Biochemist: The target is a bacterial DUF2283 domain-containing protein: MKIHYFADTDTLFIELSDRPSVRTEEINDLVTVDFDIEETLVGVTIESARNQVDLNSINILTNLELKTLQPV

The starting binder is: SIRSIFMKFLDSDSGDYIEEFKELYKEVLDELKSEGISEKIIEFFENEYEQGFEVVKESGGDEKKSKRMMRKSYNFLQIKLNQ

Co-folded model of the target and the binder:
């Protein structure tokens, strides 16, 4: 998963996959989503990102148990 | 330049955004070809245009939604050009 911030357009793009988008849908005035041919979400675009997102604090938090990590 | 083409259309106040979106596509496509950009990136851009144009047409050429699709197209093309 990749997160892109575009300063010129103040947009945040969350790339869930590199599979091609075949359908774009506007959720509201600030959020657009992209689906592949299987109707799986491949991207999320957030407009006016500086007003909606704390760009200095992006975290991935999980409730997974450590035993799900593969030992070397 | 690709950026200057997109900024021209994003700054436009024409009132006919269905036609503006078509003109944007023509100008960007011509610029990509003149710069010798790969056919793979051109095909990606064509697919992005098709998805965005459907949104623009459904909106009846609404300014806000049309410019949102122009920004999306610009951002996605920047990803491919910088890879």
């Amino acid at each position: 998963m990749k997160i892109h911030y575009f300063a010129d357009t103040d947009t945040l793009f969350i790339e869930l996959s590199d599979r091609p988008s075949v359908r774009t849908e506007e959720i509201n005035d600030l959020v657009t989503v992209d689906f592949d041919i299987e109707e799986t979400l491949v991207g999320v675009t957030i407009e006016s990102a500086r007003n909606q997102v704390d760009l200095n604090s992006i975290n991935i938090l999980t409730n997974l148990e450590l035993k799900t990590l593969q030992p070397v | 330049s690709i950026r200057s083409i997109f900024m021209k259309f994003l700054d436009s106040d024409s009132g006919d955004y269905i036609e503006e979106f078509k003109e944007l596509y023509k100008e960007v496509l011509d610029e990509l070809k003149s710069e010798g950009i790969s056919e793979k990136i051109i095909e990606f851009f064509e697919n992005e245009y098709e998805q965005g144009f459907e949104v623009v047409k459904e909106s009846g050429g609404d300014e806000k939604k049309s410019k949102r699709m122009m920004r999306k197209s610009y951002n996605f093309l920047q990803i491919k050009l910088n890879q």

Structural biologist: Every structure and outcome here is a computed prediction, not a laboratory measurement.

Biochemist: What does the binder mutation N47S do?

Structural biologist: It is expected to make little difference. N47, in helix 3, hydrogen-bonds to the backbone of target S21, which serine only grazes. Binder Q51 picks up bonds to target S21 and T24, perhaps compensating. The starting design remains the baseline.

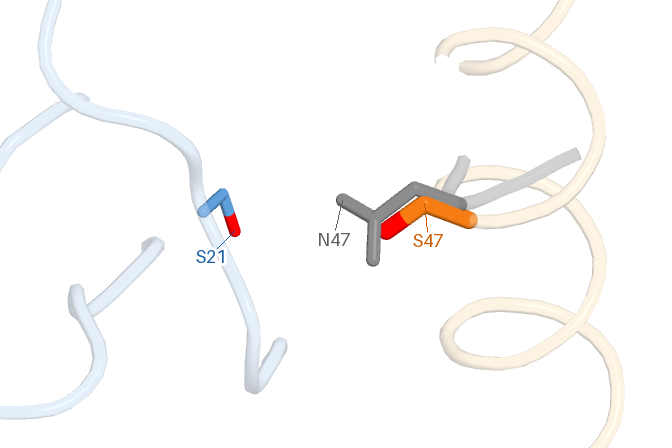
N47S beside target S21, with the old side chain gray, the new one orange and the target blue. Only one of the repeated predictions is pictured each time, with dashes for its possible hydrogen bonds; the description keeps to bonds found in a majority of the models.

Biochemist: And R68H+N75F?

Structural biologist: That is expected to hurt badly. In helix 4, R68 forms a salt bridge with target E26 and bonds to the backbone of N28 and D29, while binder N75 rests on target F6 and hydrogen-bonds to T9 and T11. The mutant has no reliable placement, so neither mutation can be singled out.

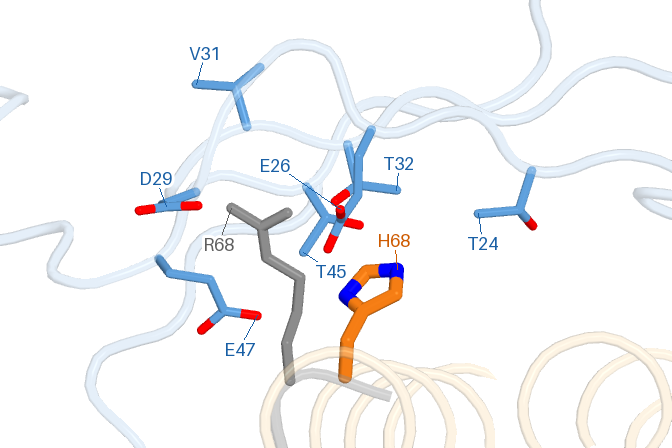
R68H among target residues including E26, D29 and E47.

Biochemist: What about R68N+M69T?

Structural biologist: This pair should hurt. It removes the charge that R68 offers target E26 and shortens binder M69, which lies against target T24. Either loss could matter, but the mutant's position on the target is too uncertain to describe new contacts.

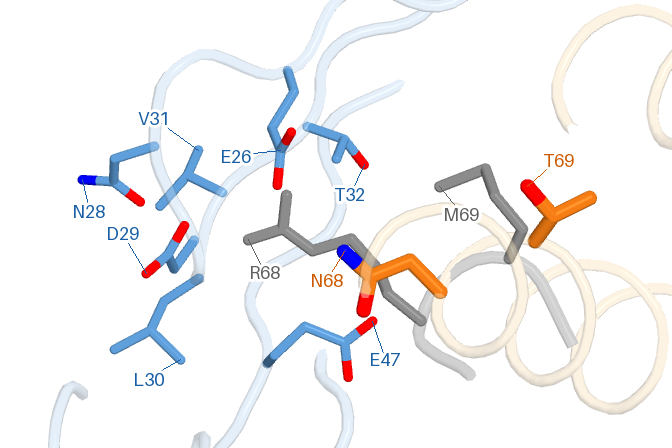
R68N+M69T with target E26, N28, D29 and their neighbors.

Biochemist: How does M7F+F44S fare?

Structural biologist: It is expected to help, and both mutations enter the baseline. In helix 1, M7 hardly reaches target D8, whereas phenylalanine packs against it. Binder position 44 makes no lasting target contact either way. Binder Q78 now meets target F6, while binder F76 leaves target F13. The added packing may contribute, though the mutations' effects cannot be separated.

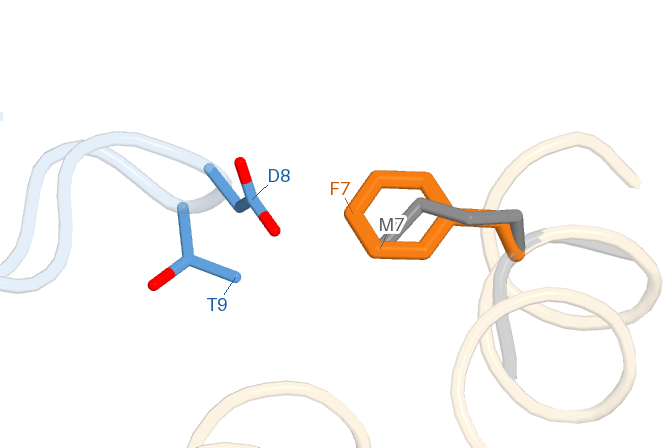
M7F beside target D8 and T9.

Biochemist: On that baseline, what about R68Y+K72Q?

Structural biologist: They are predicted to hurt. R68 and K72 form salt bridges with target E26 and D34, respectively. The tyrosine instead lies against target T32 and E47, the glutamine bonds to target T45, and the binder shifts. Removing positive charges from this acidic surface is a plausible cause.

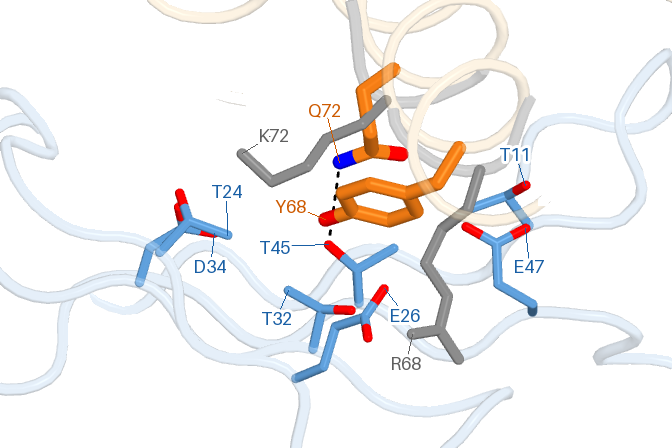
R68Y+K72Q with target E26, T32, D34, T45 and E47.

Biochemist: And N75Y alone?

Structural biologist: Expect it to hurt greatly. The compact amide of N75 bonds to target T9 and T11 beside F6. With tyrosine, no dependable binding arrangement emerges, suggesting that a bulky ring cannot stand in for that polar fit.

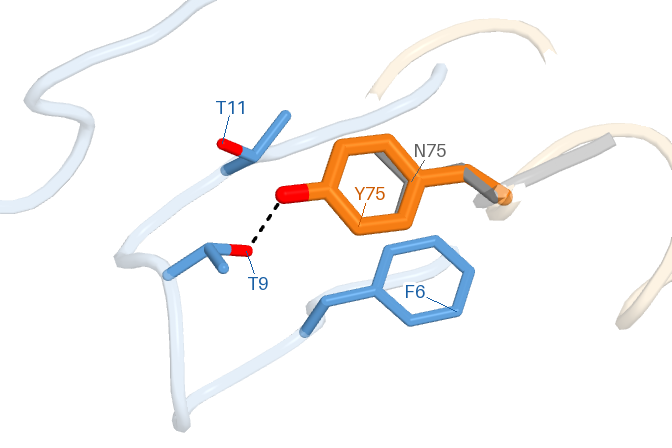
N75Y with target F6, T9 and T11.

Biochemist: What happens with V55A?

Structural biologist: It is expected to hurt. V55, in helix 3, packs against T24 and E26 on a target strand, and alanine keeps no stable contact, presumably because it is too short. Target S21's backbone also trades its bond with binder N47 for one with binder Q51.

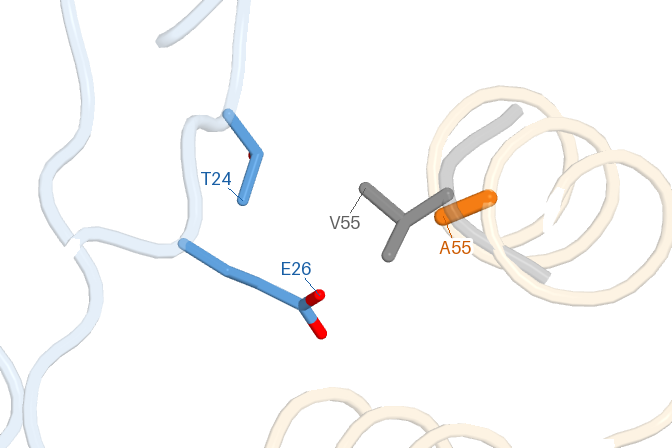
V55A opposite target T24 and E26.

Biochemist: And Q51N+N75W?

Structural biologist: These should hurt severely. Binder residue 51 stays against target V22 but bonds to S21 instead of the R23 backbone. The tryptophan spreads over target F6, T11, F13 and T45 without asparagine's hydrogen bonds. Given N75Y, I suspect position 75, where broader packing seems a poor exchange.

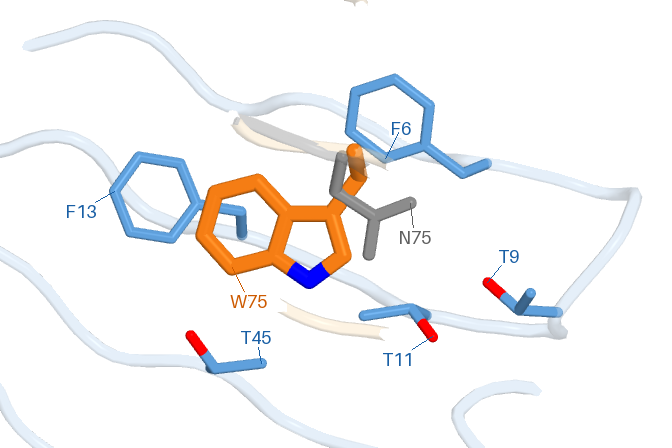
N75W with target F6, T9, T11, F13 and T45.

Biochemist: What about Q51R+K65S?

Structural biologist: This pair is predicted to help and is carried forward. Q51 touches target V22 and bonds to the R23 backbone; the longer arginine lies along target S21, V22 and R23, bonding to S21's side chain and backbone. Binder residue 65 swaps a salt bridge with target E26 for a hydrogen bond. Arginine's reach may be useful, but credit belongs to the pair.

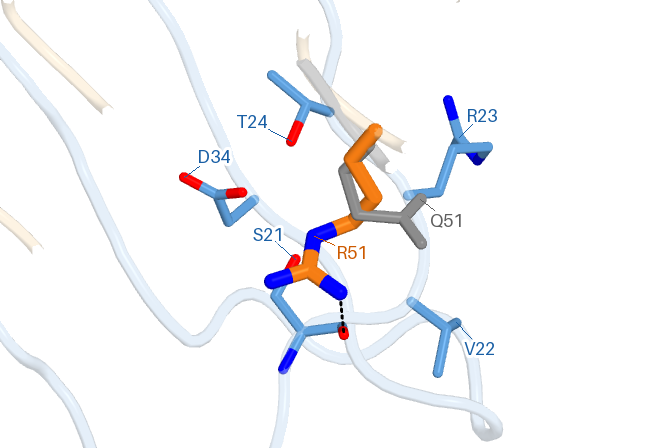
Q51R with target S21, V22, R23, T24 and D34.

Biochemist: How about R71H+N75Y?

Structural biologist: It is expected to hurt a great deal. Histidine keeps R71's packing against target T9 but loses the salt bridge to E47. The tyrosine bonds to target D8 and T9 rather than T9 and T11, and binder R3 and F7 lose their contacts with target D8. The ring may disturb the fit around that loop.

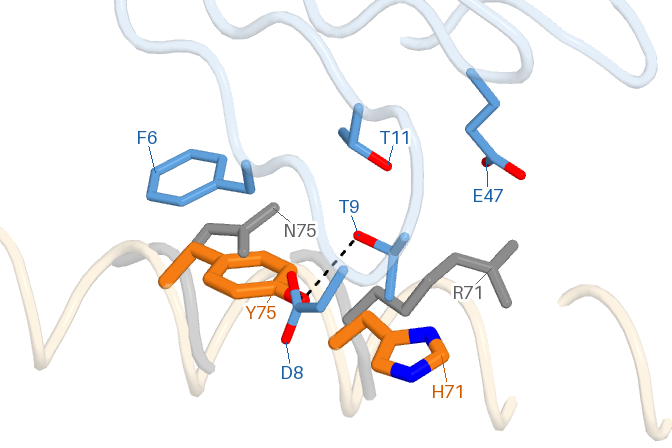
R71H+N75Y with target F6, D8, T9, T11 and E47.

Biochemist: And V55H+R71L?

Structural biologist: Together they should hurt. Histidine retains valine's packing against target T24 and E26 and adds hydrogen bonds to them. Leucine still touches target T9 but cannot pair with E47 as arginine does. That lost salt bridge may outweigh the new bonds, although neither mutation is isolated.

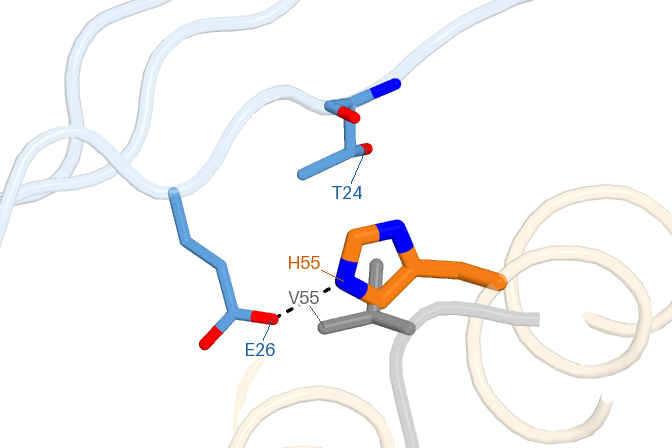
V55H beside target T24 and E26.

Biochemist: What does R51F+R71K do?

Structural biologist: The prediction is that it hurts sharply. Lysine preserves R71's contacts with target T9 and E47. Phenylalanine keeps only target V22, losing arginine's bonds to S21, and binder V55 comes away from target T24 and E26. That points tentatively to position 51.

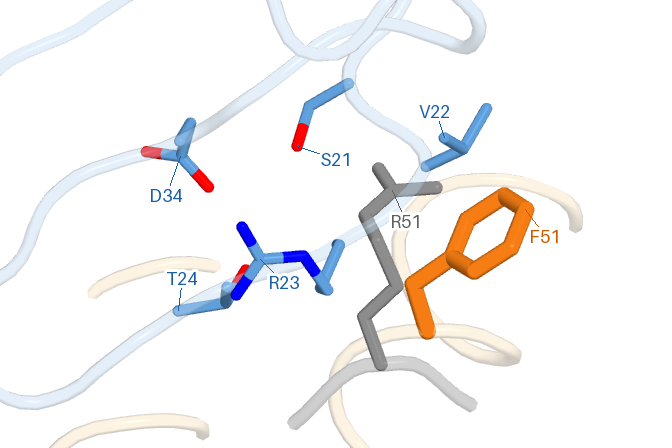
R51F with target S21, V22, R23, T24 and D34.

Biochemist: And R68Y+N75S?

Structural biologist: They are expected to hurt heavily. The binder docks differently: residue 68 leaves target E26 and D29 for F13, S21, D34 and G43, while the serine bonds to target H4 instead of T9 and T11. The original side chains probably help set the binder's orientation.

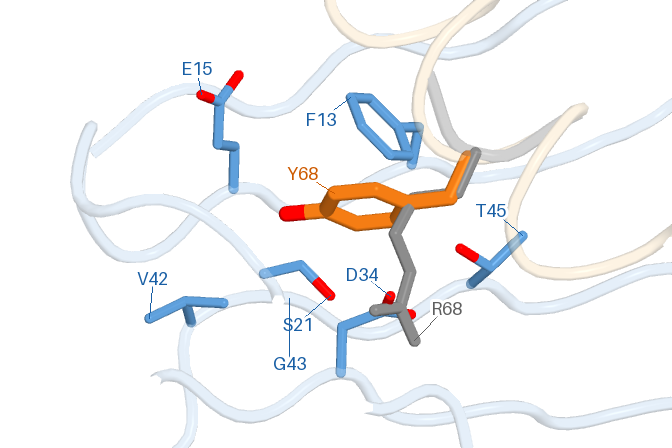
R68Y, with the old binder laid onto the new pose, near target F13, S21, D34 and G43.

Biochemist: What about K72Y+Q78V?

Structural biologist: That combination should hurt. K72 packs against target T24 and T32 and forms a salt bridge with D34; tyrosine only touches and hydrogen-bonds to D34. Valine keeps Q78's contact with target F6, so the missing lysine is the likelier cause.

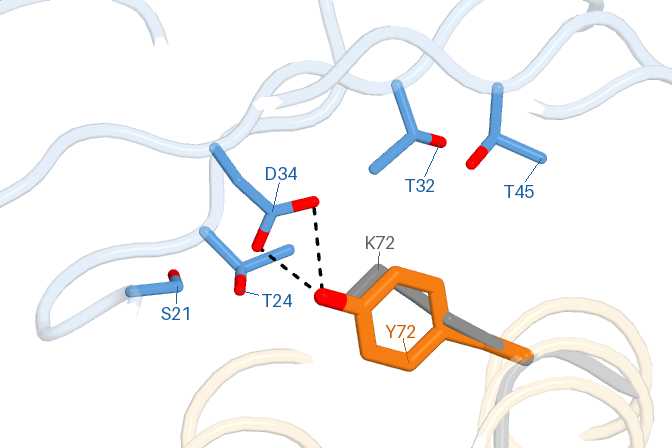
K72Y among target residues including T24, T32 and D34.

Biochemist: How does N75M do?

Structural biologist: It is predicted to hurt badly. Methionine packs against target F6, F13 and T45 but gives up the hydrogen bonds to T9 and T11. Even a flexible hydrophobic chain seems unable to replace asparagine between these threonines.

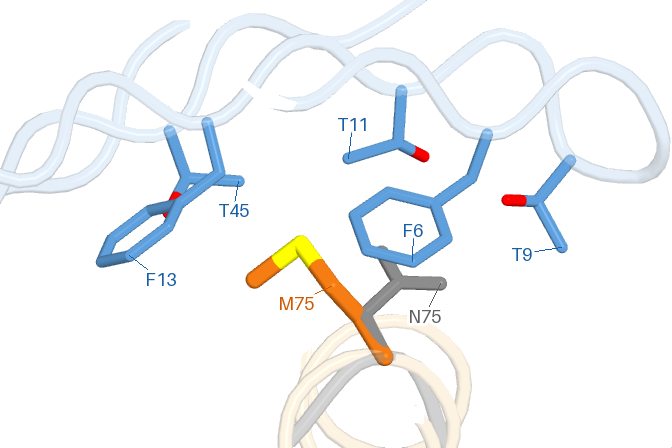
N75M with target F6, T9, T11, F13 and T45.

Biochemist: And R51Q+K64L?

Structural biologist: The expected effect is about neutral, so the baseline stands. Glutamine trades arginine's bonds to target S21 for bonds to the V22 and R23 backbone. Leucine loses K64's salt bridge with target D29, but binder R68 takes up that pairing, which may cushion the loss.

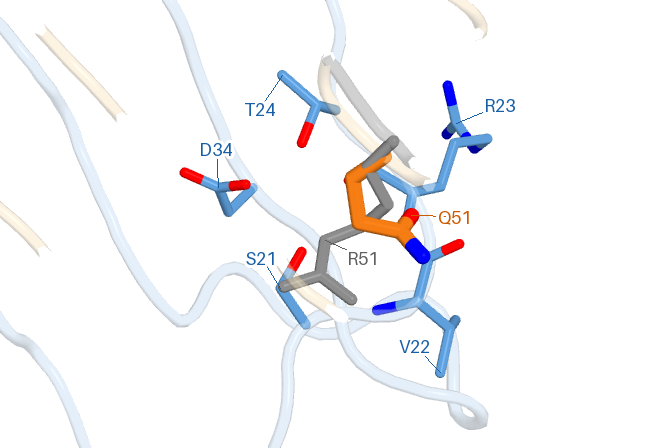
R51Q with target S21, V22, R23, T24 and D34.

Biochemist: What about E58K?

Structural biologist: It is expected to help, and it joins the baseline. Neither side chain at this helix 3 position consistently touches the target, so direct contacts do not explain it. Binder R68 takes over from K64 in pairing with target D29, and binder M69 meets target E26. Reversing the charge may suit the acidic surface from a distance.

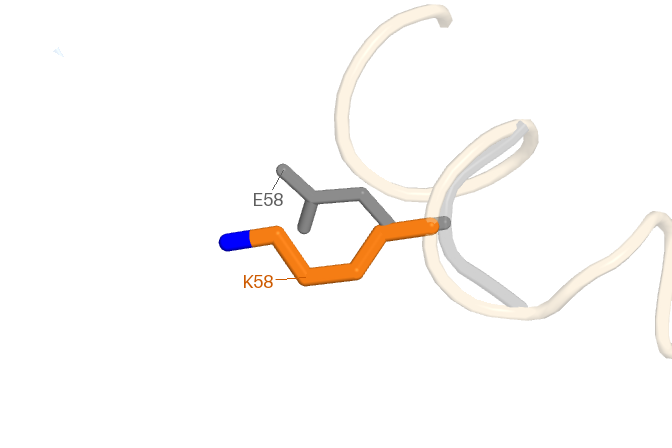
E58K, with no target residue close enough to be drawn.

Biochemist: And K72R?

Structural biologist: That is expected to hurt greatly. Arginine keeps lysine's hydrogen bond to target T24 and salt bridge with D34, but loses the packing against T24 and T32. Binder Q78 also leaves target F6. Charge alone seems insufficient here; lysine's slimmer tip may fit better.

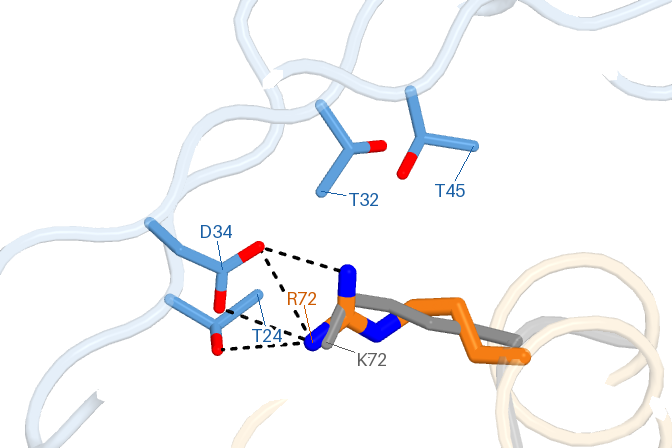
K72R with target T24, T32, D34 and T45.

Biochemist: What does R68K+Q78Y do?

Structural biologist: It should neither help nor hurt appreciably, and is not kept. Lysine retains R68's salt bridge with target E26 and packing against D29 and E47, while binder K64 resumes pairing with target D29. Tyrosine, like glutamine, rests on target F6.

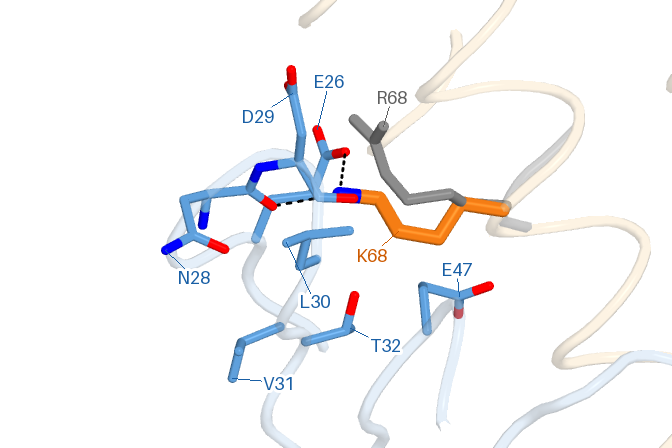
R68K among target residues including E26, N28, D29 and E47.

Biochemist: Which design comes out best overall?

Structural biologist: The one carrying M7F+F44S+Q51R+E58K+K65S, predicted to be far better than the start: SIRSIFFKFLDSDSGDYIEEFKELYKEVLDELKSEGISEKIIESFENEYERGFEVVKKSGGDEKSSKRMMRKSYNFLQIKLNQ

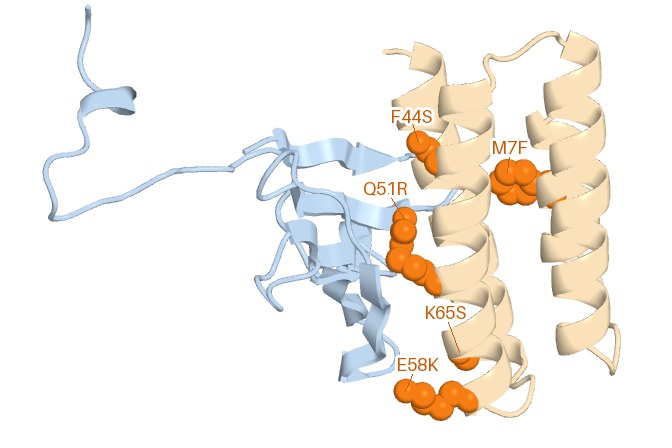
The final complex, with the target pale blue, the binder pale orange and side chains that differ from the start as orange spheres.

Biochemist: So what does this target want from a binder?

Structural biologist: The predictions favor a precise polar fit along binder helix 4. The clearest preferences are asparagine at 75, bonding to target T9 and T11, and lysine at 72, lying against target T24 and T32 while pairing with D34. Paired mutations also suggest keeping positive side chains at binder 68 and 71, facing target E26, D29 and E47. Binder Y74 contacts the target's D8 and T9, and binder I79 covers target H4, F6 and F13, though neither position is varied.

On helix 3, they favor valine over alanine at 55 and a long hydrogen-bonding side chain, arginine or glutamine, at 51. Lysine is preferred to glutamate at 58 even without direct contact. Binder F7 with S44, and R51 with S65, are supported as pairs, while positions 64 and 78 appear more tolerant.

They argue against aromatic residues or methionine at binder 75, against stripping positive charge from 68, 71 or 72, and against assuming that arginine can replace lysine at 72.